The target is a PqqD family protein from Neptunomonas.

Target sequence: MKHYQTAIKLDDFLVAEFDYSVILHHVFSDKVLLVSSSVLSALQKLEQNVLYSVDQLTSLLNDSSDGQVDAVIKTMISEGLLK

Starting minibinder sequence: SATKEINKEFKDFQKEQEKKNPNGKKVPKPTTAKVEDDDGNEIEVTILPVPVEGMKAPKKMRKAGGEPLTEEEEKRLLKAMAAVLKVLKKLLN

The predicted pose of the binder on its target:
């Protein structure tokens, strides 16, 4: 069973909130991300050094992902938000 | 102000998307792209699949913990917003 953990510290981000999405800017790496509000909400709930199953991540993302949670999780891994 | 200028650009972008796609349902594919700021510096932008609906003006600009931004942090975030808009225009035309 695959498990993932947060690969980021949200405290290092500047945030611009729109109605359904957010822009994140990482002050140290200068990375810039556009994510949905549900992705930000899920990332805020993840604890450092804690392993989460796909089912747990799916539950965190469920309300706003429109049934595409697996694609969102895979994208989050490939873009370095999860590891 | 720089904040008013970028907010107007987002509002104009939103209006164009509503004309091109009256349903407002077009969502960008997951993408990482590099764009140049006005000084020629490269900014790396990663876009997750999100609706562009409602990207007119941010409701709030803050640190992740909720604290207000310093003037320098606001300038950095405005540059990040402009970079995101450049990438969205390339992706969504």

All structures and effects of edits described here are computed predictions, not measurements.

## Leu48Phe

The binder's loop residue Leu48 makes a backbone hydrogen bond with target Leu34 and rests against Val35 and Thr75. Is the Leu48Phe variant predicted to bind more strongly?

Prediction: Yes, it appears to, and it becomes the baseline. The ring keeps those contacts and also presses against target Leu34, Val72 and Met76, probably filling this hydrophobic patch more fully.

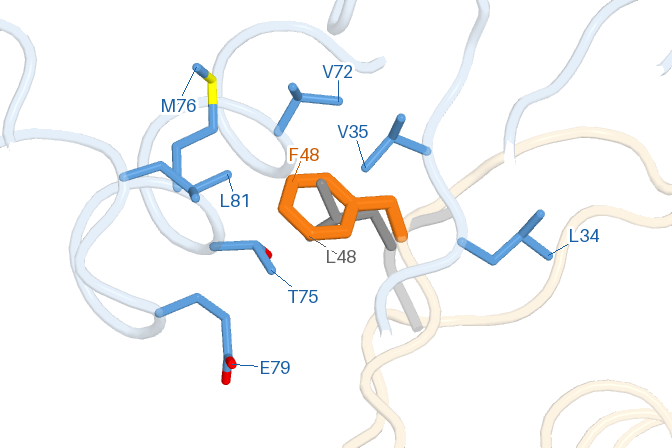
Leu48Phe, with the old side chain gray, the new one orange and target residues, including Val35, Val72 and Met76, blue. These views use one predicted model apiece and draw its polar contacts as dashes; the text follows the consensus of the predictions, so the two can differ.

## Glu53Lys

In the same binder loop, Glu53 lies against target Tyr20. Does predicted binding fall after Glu53Lys?

Prediction: No, it rises, and the edit joins the baseline. Lysine still touches Tyr20, while binder Gly54 gains a backbone hydrogen bond with target Asp19. Removing a negative charge near that aspartate may relieve repulsion.

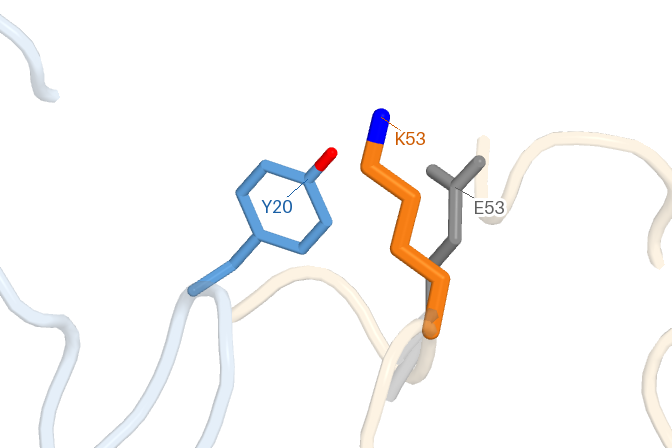
Glu53Lys beside target Tyr20.

## Ile43Phe

Ile43, on the binder's second strand, touches target Val32. Is there any benefit from Ile43Phe?

Prediction: Neither benefit nor harm is expected, so the baseline stands. The ring also reaches target His25, but binder Val45 loses target Val32 and binder Arg76 loses target Val27. Gains and losses may cancel.

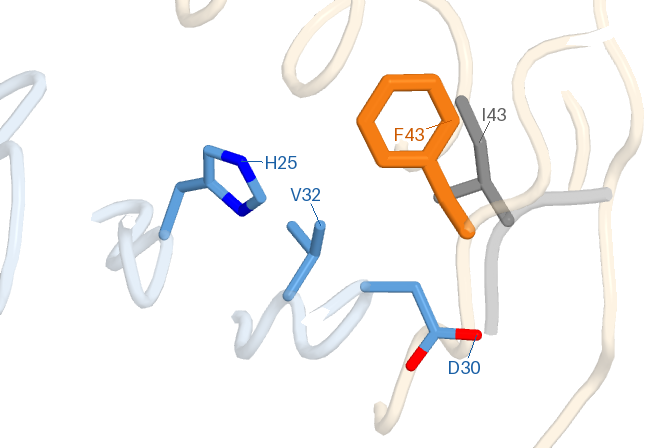
Ile43Phe with target His25, Asp30 and Val32.

## Phe48Leu

Binder Phe48 nestles among target Leu34, Val35, Val72, Thr75 and Met76. Could reverting it, with Phe48Leu, boost affinity?

Prediction: No, modelled binding weakens, and phenylalanine stays. Leucine's packing shrinks to Val35 and Thr75, supporting the idea that the ring's wider reach matters.

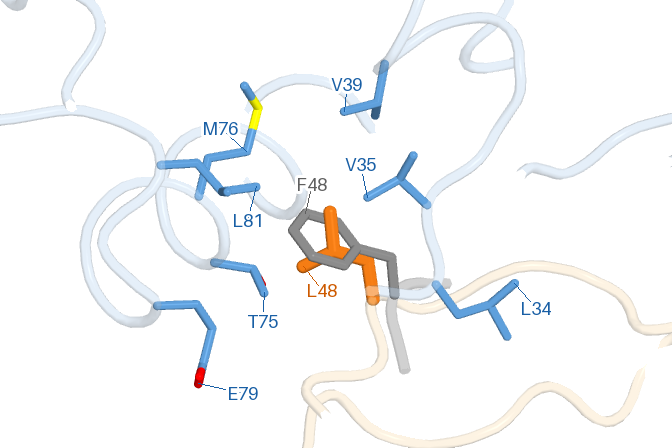
Phe48Leu among target residues including Val35, Thr75 and Met76.

## Ala57Trp and Leu88Tyr

The binder's loop residue Ala57 grazes target Phe18, and Leu88, on its second helix, meets target Leu34. Will the target be held less tightly after Ala57Trp and Leu88Tyr?

Prediction: Yes, a looser hold is expected, and both edits are dropped. Neither larger side chain finds a new partner. The bulk may fit poorly, but the contacts do not explain the loss or single out either edit.

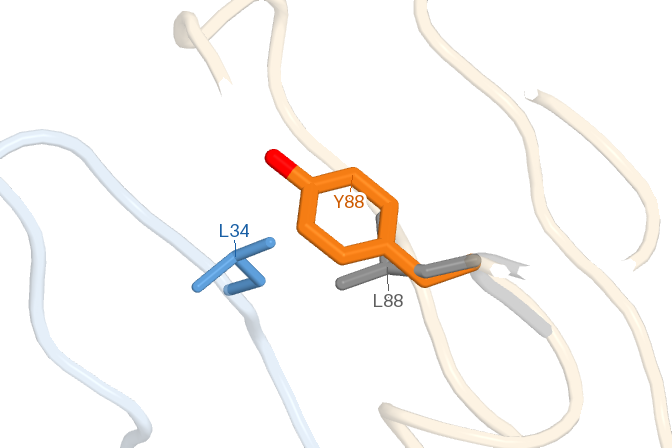
Leu88Tyr beside target Leu34.

## Pro58Trp and Gly65Ile

In the binder's loops, Pro58 leans on target Phe18 and Gly65 just brushes target Asp11. Is a variant with Pro58Trp and Gly65Ile predicted to bind more strongly?

Prediction: No, it appears comparable, and the baseline is unchanged. Tryptophan keeps Phe18, and isoleucine settles against target Leu10 and Asp11. Extra contact need not bring an advantage.

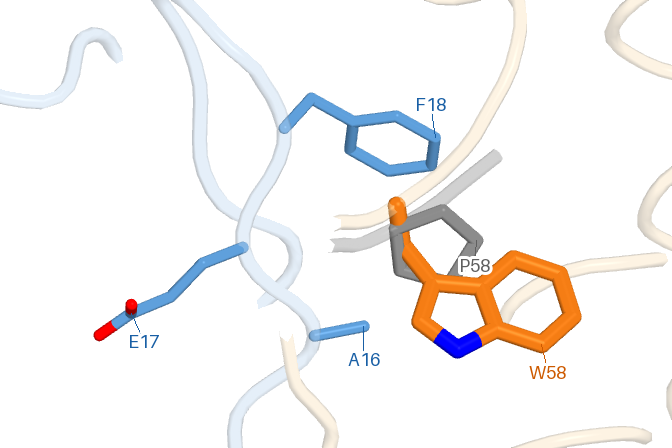
Pro58Trp with target Ala16, Glu17 and Phe18.

## Lys59Tyr

Lys59, on the binder's third strand, pairs its backbone with target Glu17. Does predicted binding drop with Lys59Tyr?

Prediction: No, it stays level, and lysine remains. Tyrosine keeps the pairing, adds a hydrogen bond to Glu17 and lies against target Glu17 and Phe18. Binder Gly54 loses its bond to target Asp19, possibly offsetting these gains.

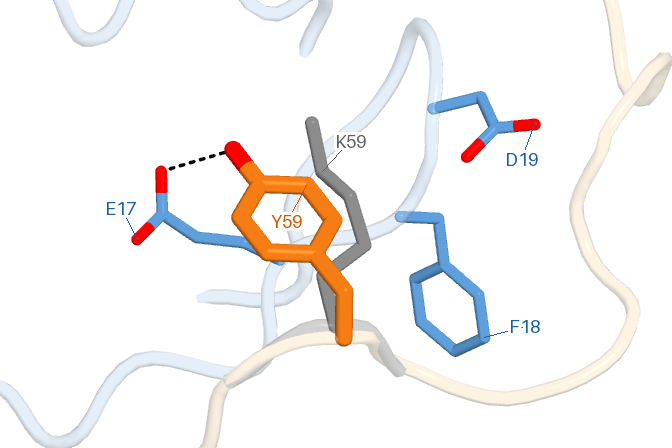
Lys59Tyr with target Glu17, Phe18 and Asp19.

## Phe48Arg and Ala80Met

Binder Phe48 covers the target's hydrophobic patch, while Ala80, on the binder's second helix, touches target His25 and Val32. Is anything gained from Phe48Arg with Ala80Met?

Prediction: No gain or loss is computed, and neither edit is kept. Arginine packs only against target Val35 and Thr75, as leucine does, while methionine retains alanine's partners. Methionine may compensate, or arginine may be tolerable near target Glu79; the pair cannot tell us which.

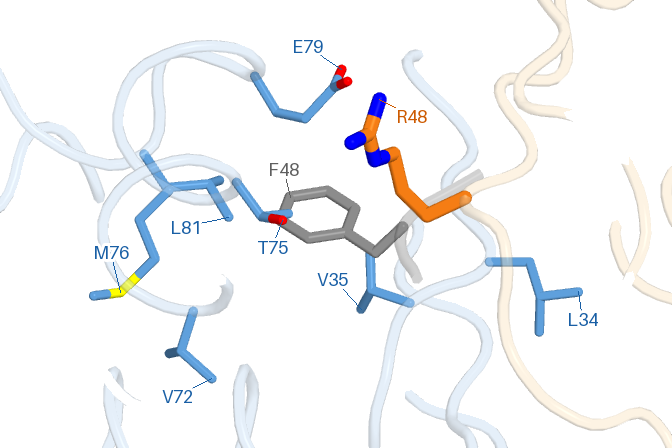
Phe48Arg among target residues including Val35, Thr75 and Glu79.

## Lys60Ala and Ala64Gly

The binder's strand residue Lys60 pairs its backbone with target Glu17. Its loop residue Ala64 does likewise with target Phe13 and touches Leu10. Could Lys60Ala with Ala64Gly boost affinity?

Prediction: Yes, modelled binding improves, and both edits enter the baseline. The backbone bonds persist, and Ala60 now rests against Glu17, although Gly64 gives up Leu10. Binder Lys59 gains packing with target Glu17 and Phe18, and binder Gly65 hydrogen-bonds to target Asp11. Smaller side chains may let this segment settle closer, though neither edit can be credited alone.

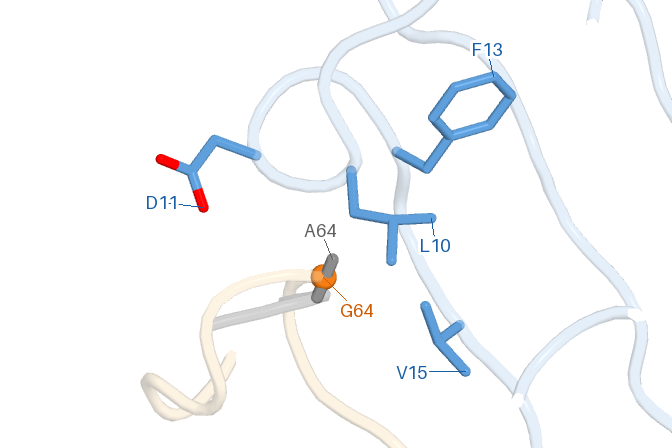
Ala64Gly with target Leu10, Asp11, Phe13 and Val15.

## Phe48Trp and Pro58Ala

Binder Phe48 occupies the patch around target Val35 and Met76, and binder Pro58 now touches target Ala16 and Phe18. Will Phe48Trp with Pro58Ala loosen the grip?

Prediction: Yes, weaker binding is expected, so the baseline holds. Tryptophan extends to target Val39 and Leu81, but alanine loses Ala16, binder Pro49 loses target Gln68 and Val72, and binder Thr46 loses its hydrogen bond to target Glu79. The larger ring may displace its neighbours, or removing proline may slacken the loop.

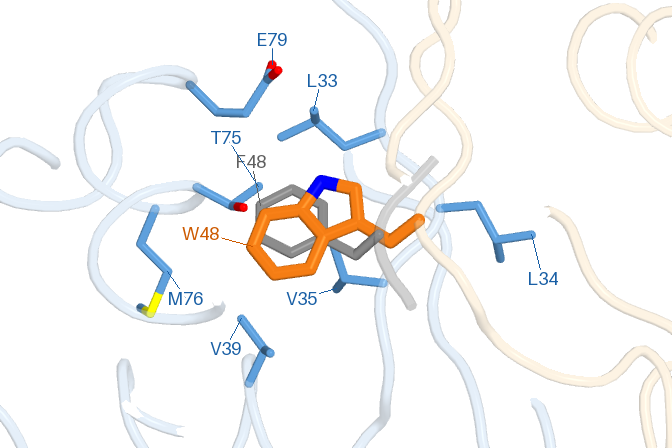
Phe48Trp among target residues including Val39, Met76 and Glu79.

## Phe10Val and Glu44Ile

Phe10, on the binder's first helix, contacts target Phe18, while its strand residue Glu44 shares a backbone hydrogen bond with target Val32. Is a variant with Phe10Val and Glu44Ile predicted to bind more strongly?

Prediction: No, it appears weaker and is set aside. Isoleucine preserves the backbone bond, but valine hardly reaches Phe18. Lost aromatic packing is a plausible cause, although Glu44Ile may contribute.

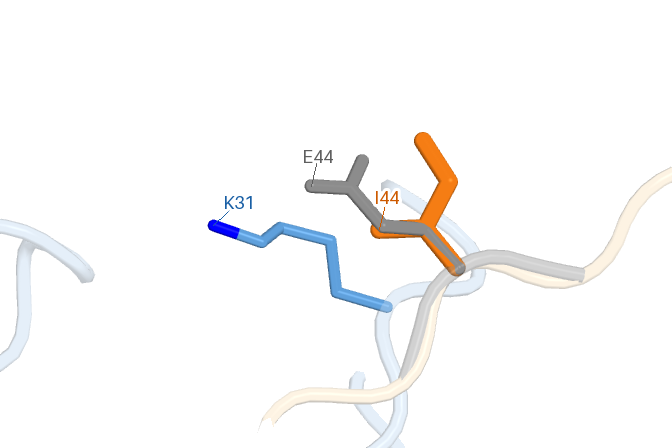
Glu44Ile beside target Lys31.

## Pro51Glu

The binder's loop residue Pro51 only skims target Tyr20. Does predicted binding decline after Pro51Glu?

Prediction: No, it holds steady, and proline stays. Glutamate makes no lasting target contact, suggesting that this position contributes little.

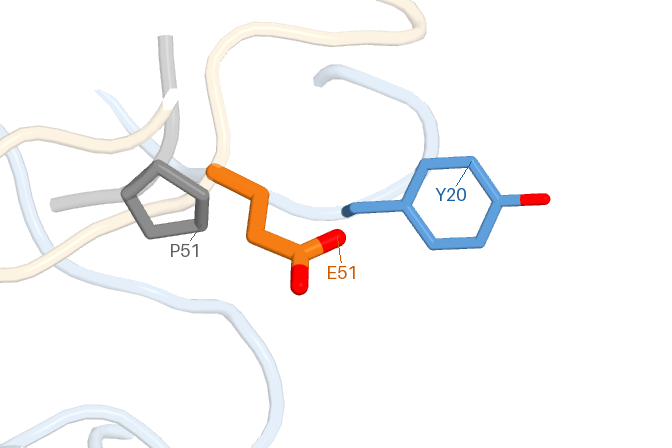
Pro51Glu with target Tyr20.

## Glu44Arg and Leu88Met

Binder Glu44 pairs with the backbone of target Val32, and binder Leu88 touches target Leu34. Do Glu44Arg and Leu88Met offer any advantage?

Prediction: Neither advantage nor penalty is expected, so the baseline continues. Methionine keeps Leu34. Arginine forms a salt bridge with target Glu79, but loses the backbone bond and approaches the target's positive Lys31, perhaps an even trade.

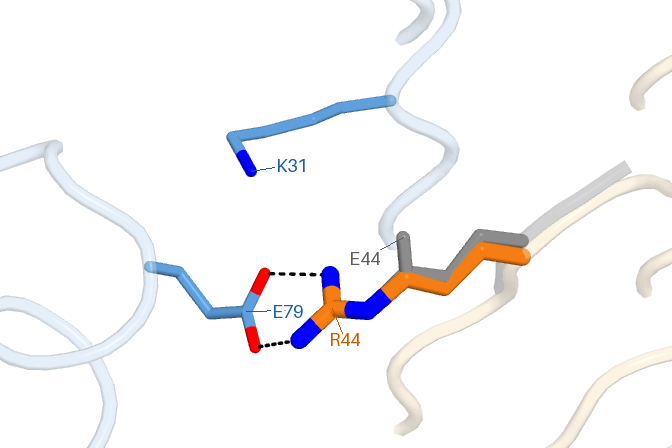
Glu44Arg with target Lys31 and Glu79.

## Val27Ile

Val27, in a binder loop, makes only glancing contact with target Gln68. Could Val27Ile strengthen binding?

Prediction: No, computed binding stays level, and valine is retained. Isoleucine has no stable target partner, so its extra carbon probably adds little.

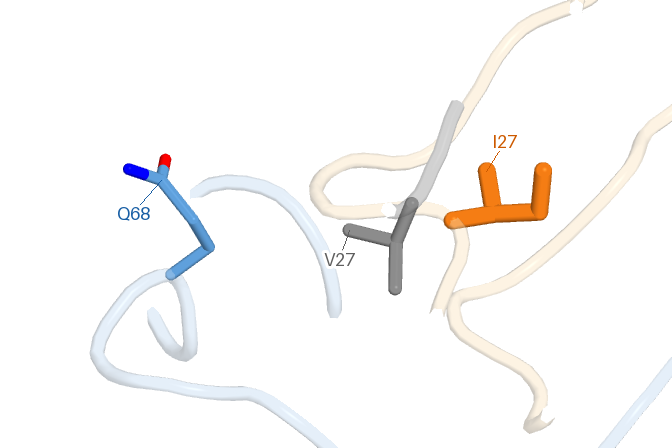
Binder Val27Ile with target Gln68.

## Met55Tyr and Ala57Met

The binder's loop residue Met55 touches target Phe18 and Leu34, while binder Ala57 scarcely meets Phe18. Will the target be bound less tightly after Met55Tyr and Ala57Met?

Prediction: No, about equally tightly in the model, and neither edit is adopted. Tyrosine keeps Phe18 and exchanges Leu34 for packing and a hydrogen bond with target Ser21, which may balance out. Met57 finds no steady partner.

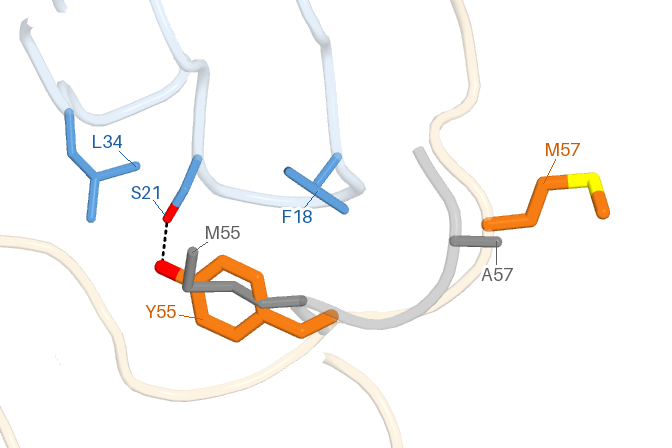
Met55Tyr and Ala57Met with target Phe18, Ser21 and Leu34.

## Lys53Phe

Binder Lys53 rests against target Tyr20. Is the Lys53Phe variant predicted to bind more strongly?

Prediction: No, it appears comparable, and lysine stays. Phenylalanine also contacts Tyr20. Since a neutral ring does as well, the earlier gain probably owes more to removing glutamate than to adding positive charge.

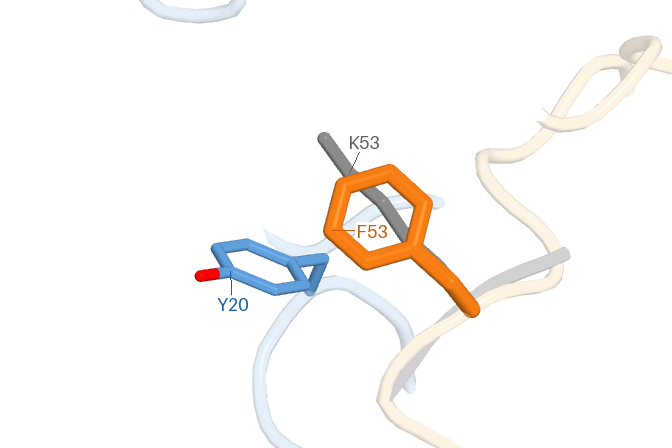
Lys53Phe beside target Tyr20.

## What the target wants

The best design carries Leu48Phe, Glu53Lys, Lys60Ala and Ala64Gly, and is predicted to bind far better than the starting one.

Final sequence: SATKEINKEFKDFQKEQEKKNPNGKKVPKPTTAKVEDDDGNEIEVTIFPVPVKGMKAPKAMRKGGGEPLTEEEEKRLLKAMAAVLKVLKKLLN

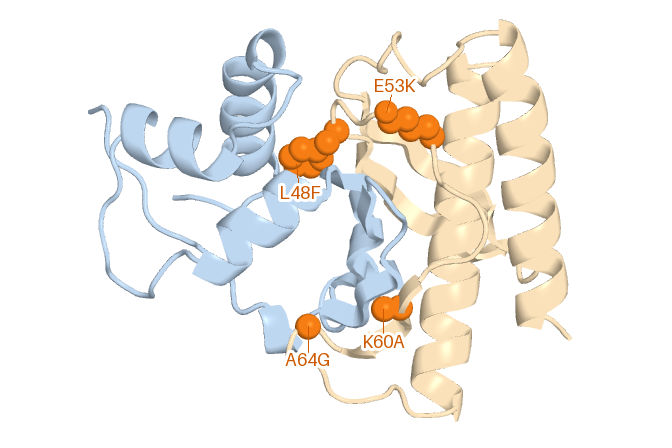
The final complex, with the target pale blue, the binder pale orange and the altered side chains as orange spheres.

The predictions favor a binder that pairs backbones with two target strands: binder residues 44, 46 and 48 with target Val32 and Leu34, and binder residues 59, 60, 62 and 64 with target Glu17, Val15 and Phe13. The binder's nonpolar Leu77, Ala80, Met81, Val84 and Leu88 cover the target's sheet, while binder Arg62 and Arg76, never edited, form salt bridges with target Glu17 and Asp30.

Among the binder side chains tried, the predictions favor phenylalanine over leucine at 48, lysine or phenylalanine over glutamate at 53, and the small pair Ala60 and Gly64. Paired edits suggest, less firmly, keeping an aromatic residue at 10 and avoiding Trp57 with Tyr88, or Trp48 with Ala58. Changes at the fringe, such as binder positions 27 and 51, bring no predicted gain.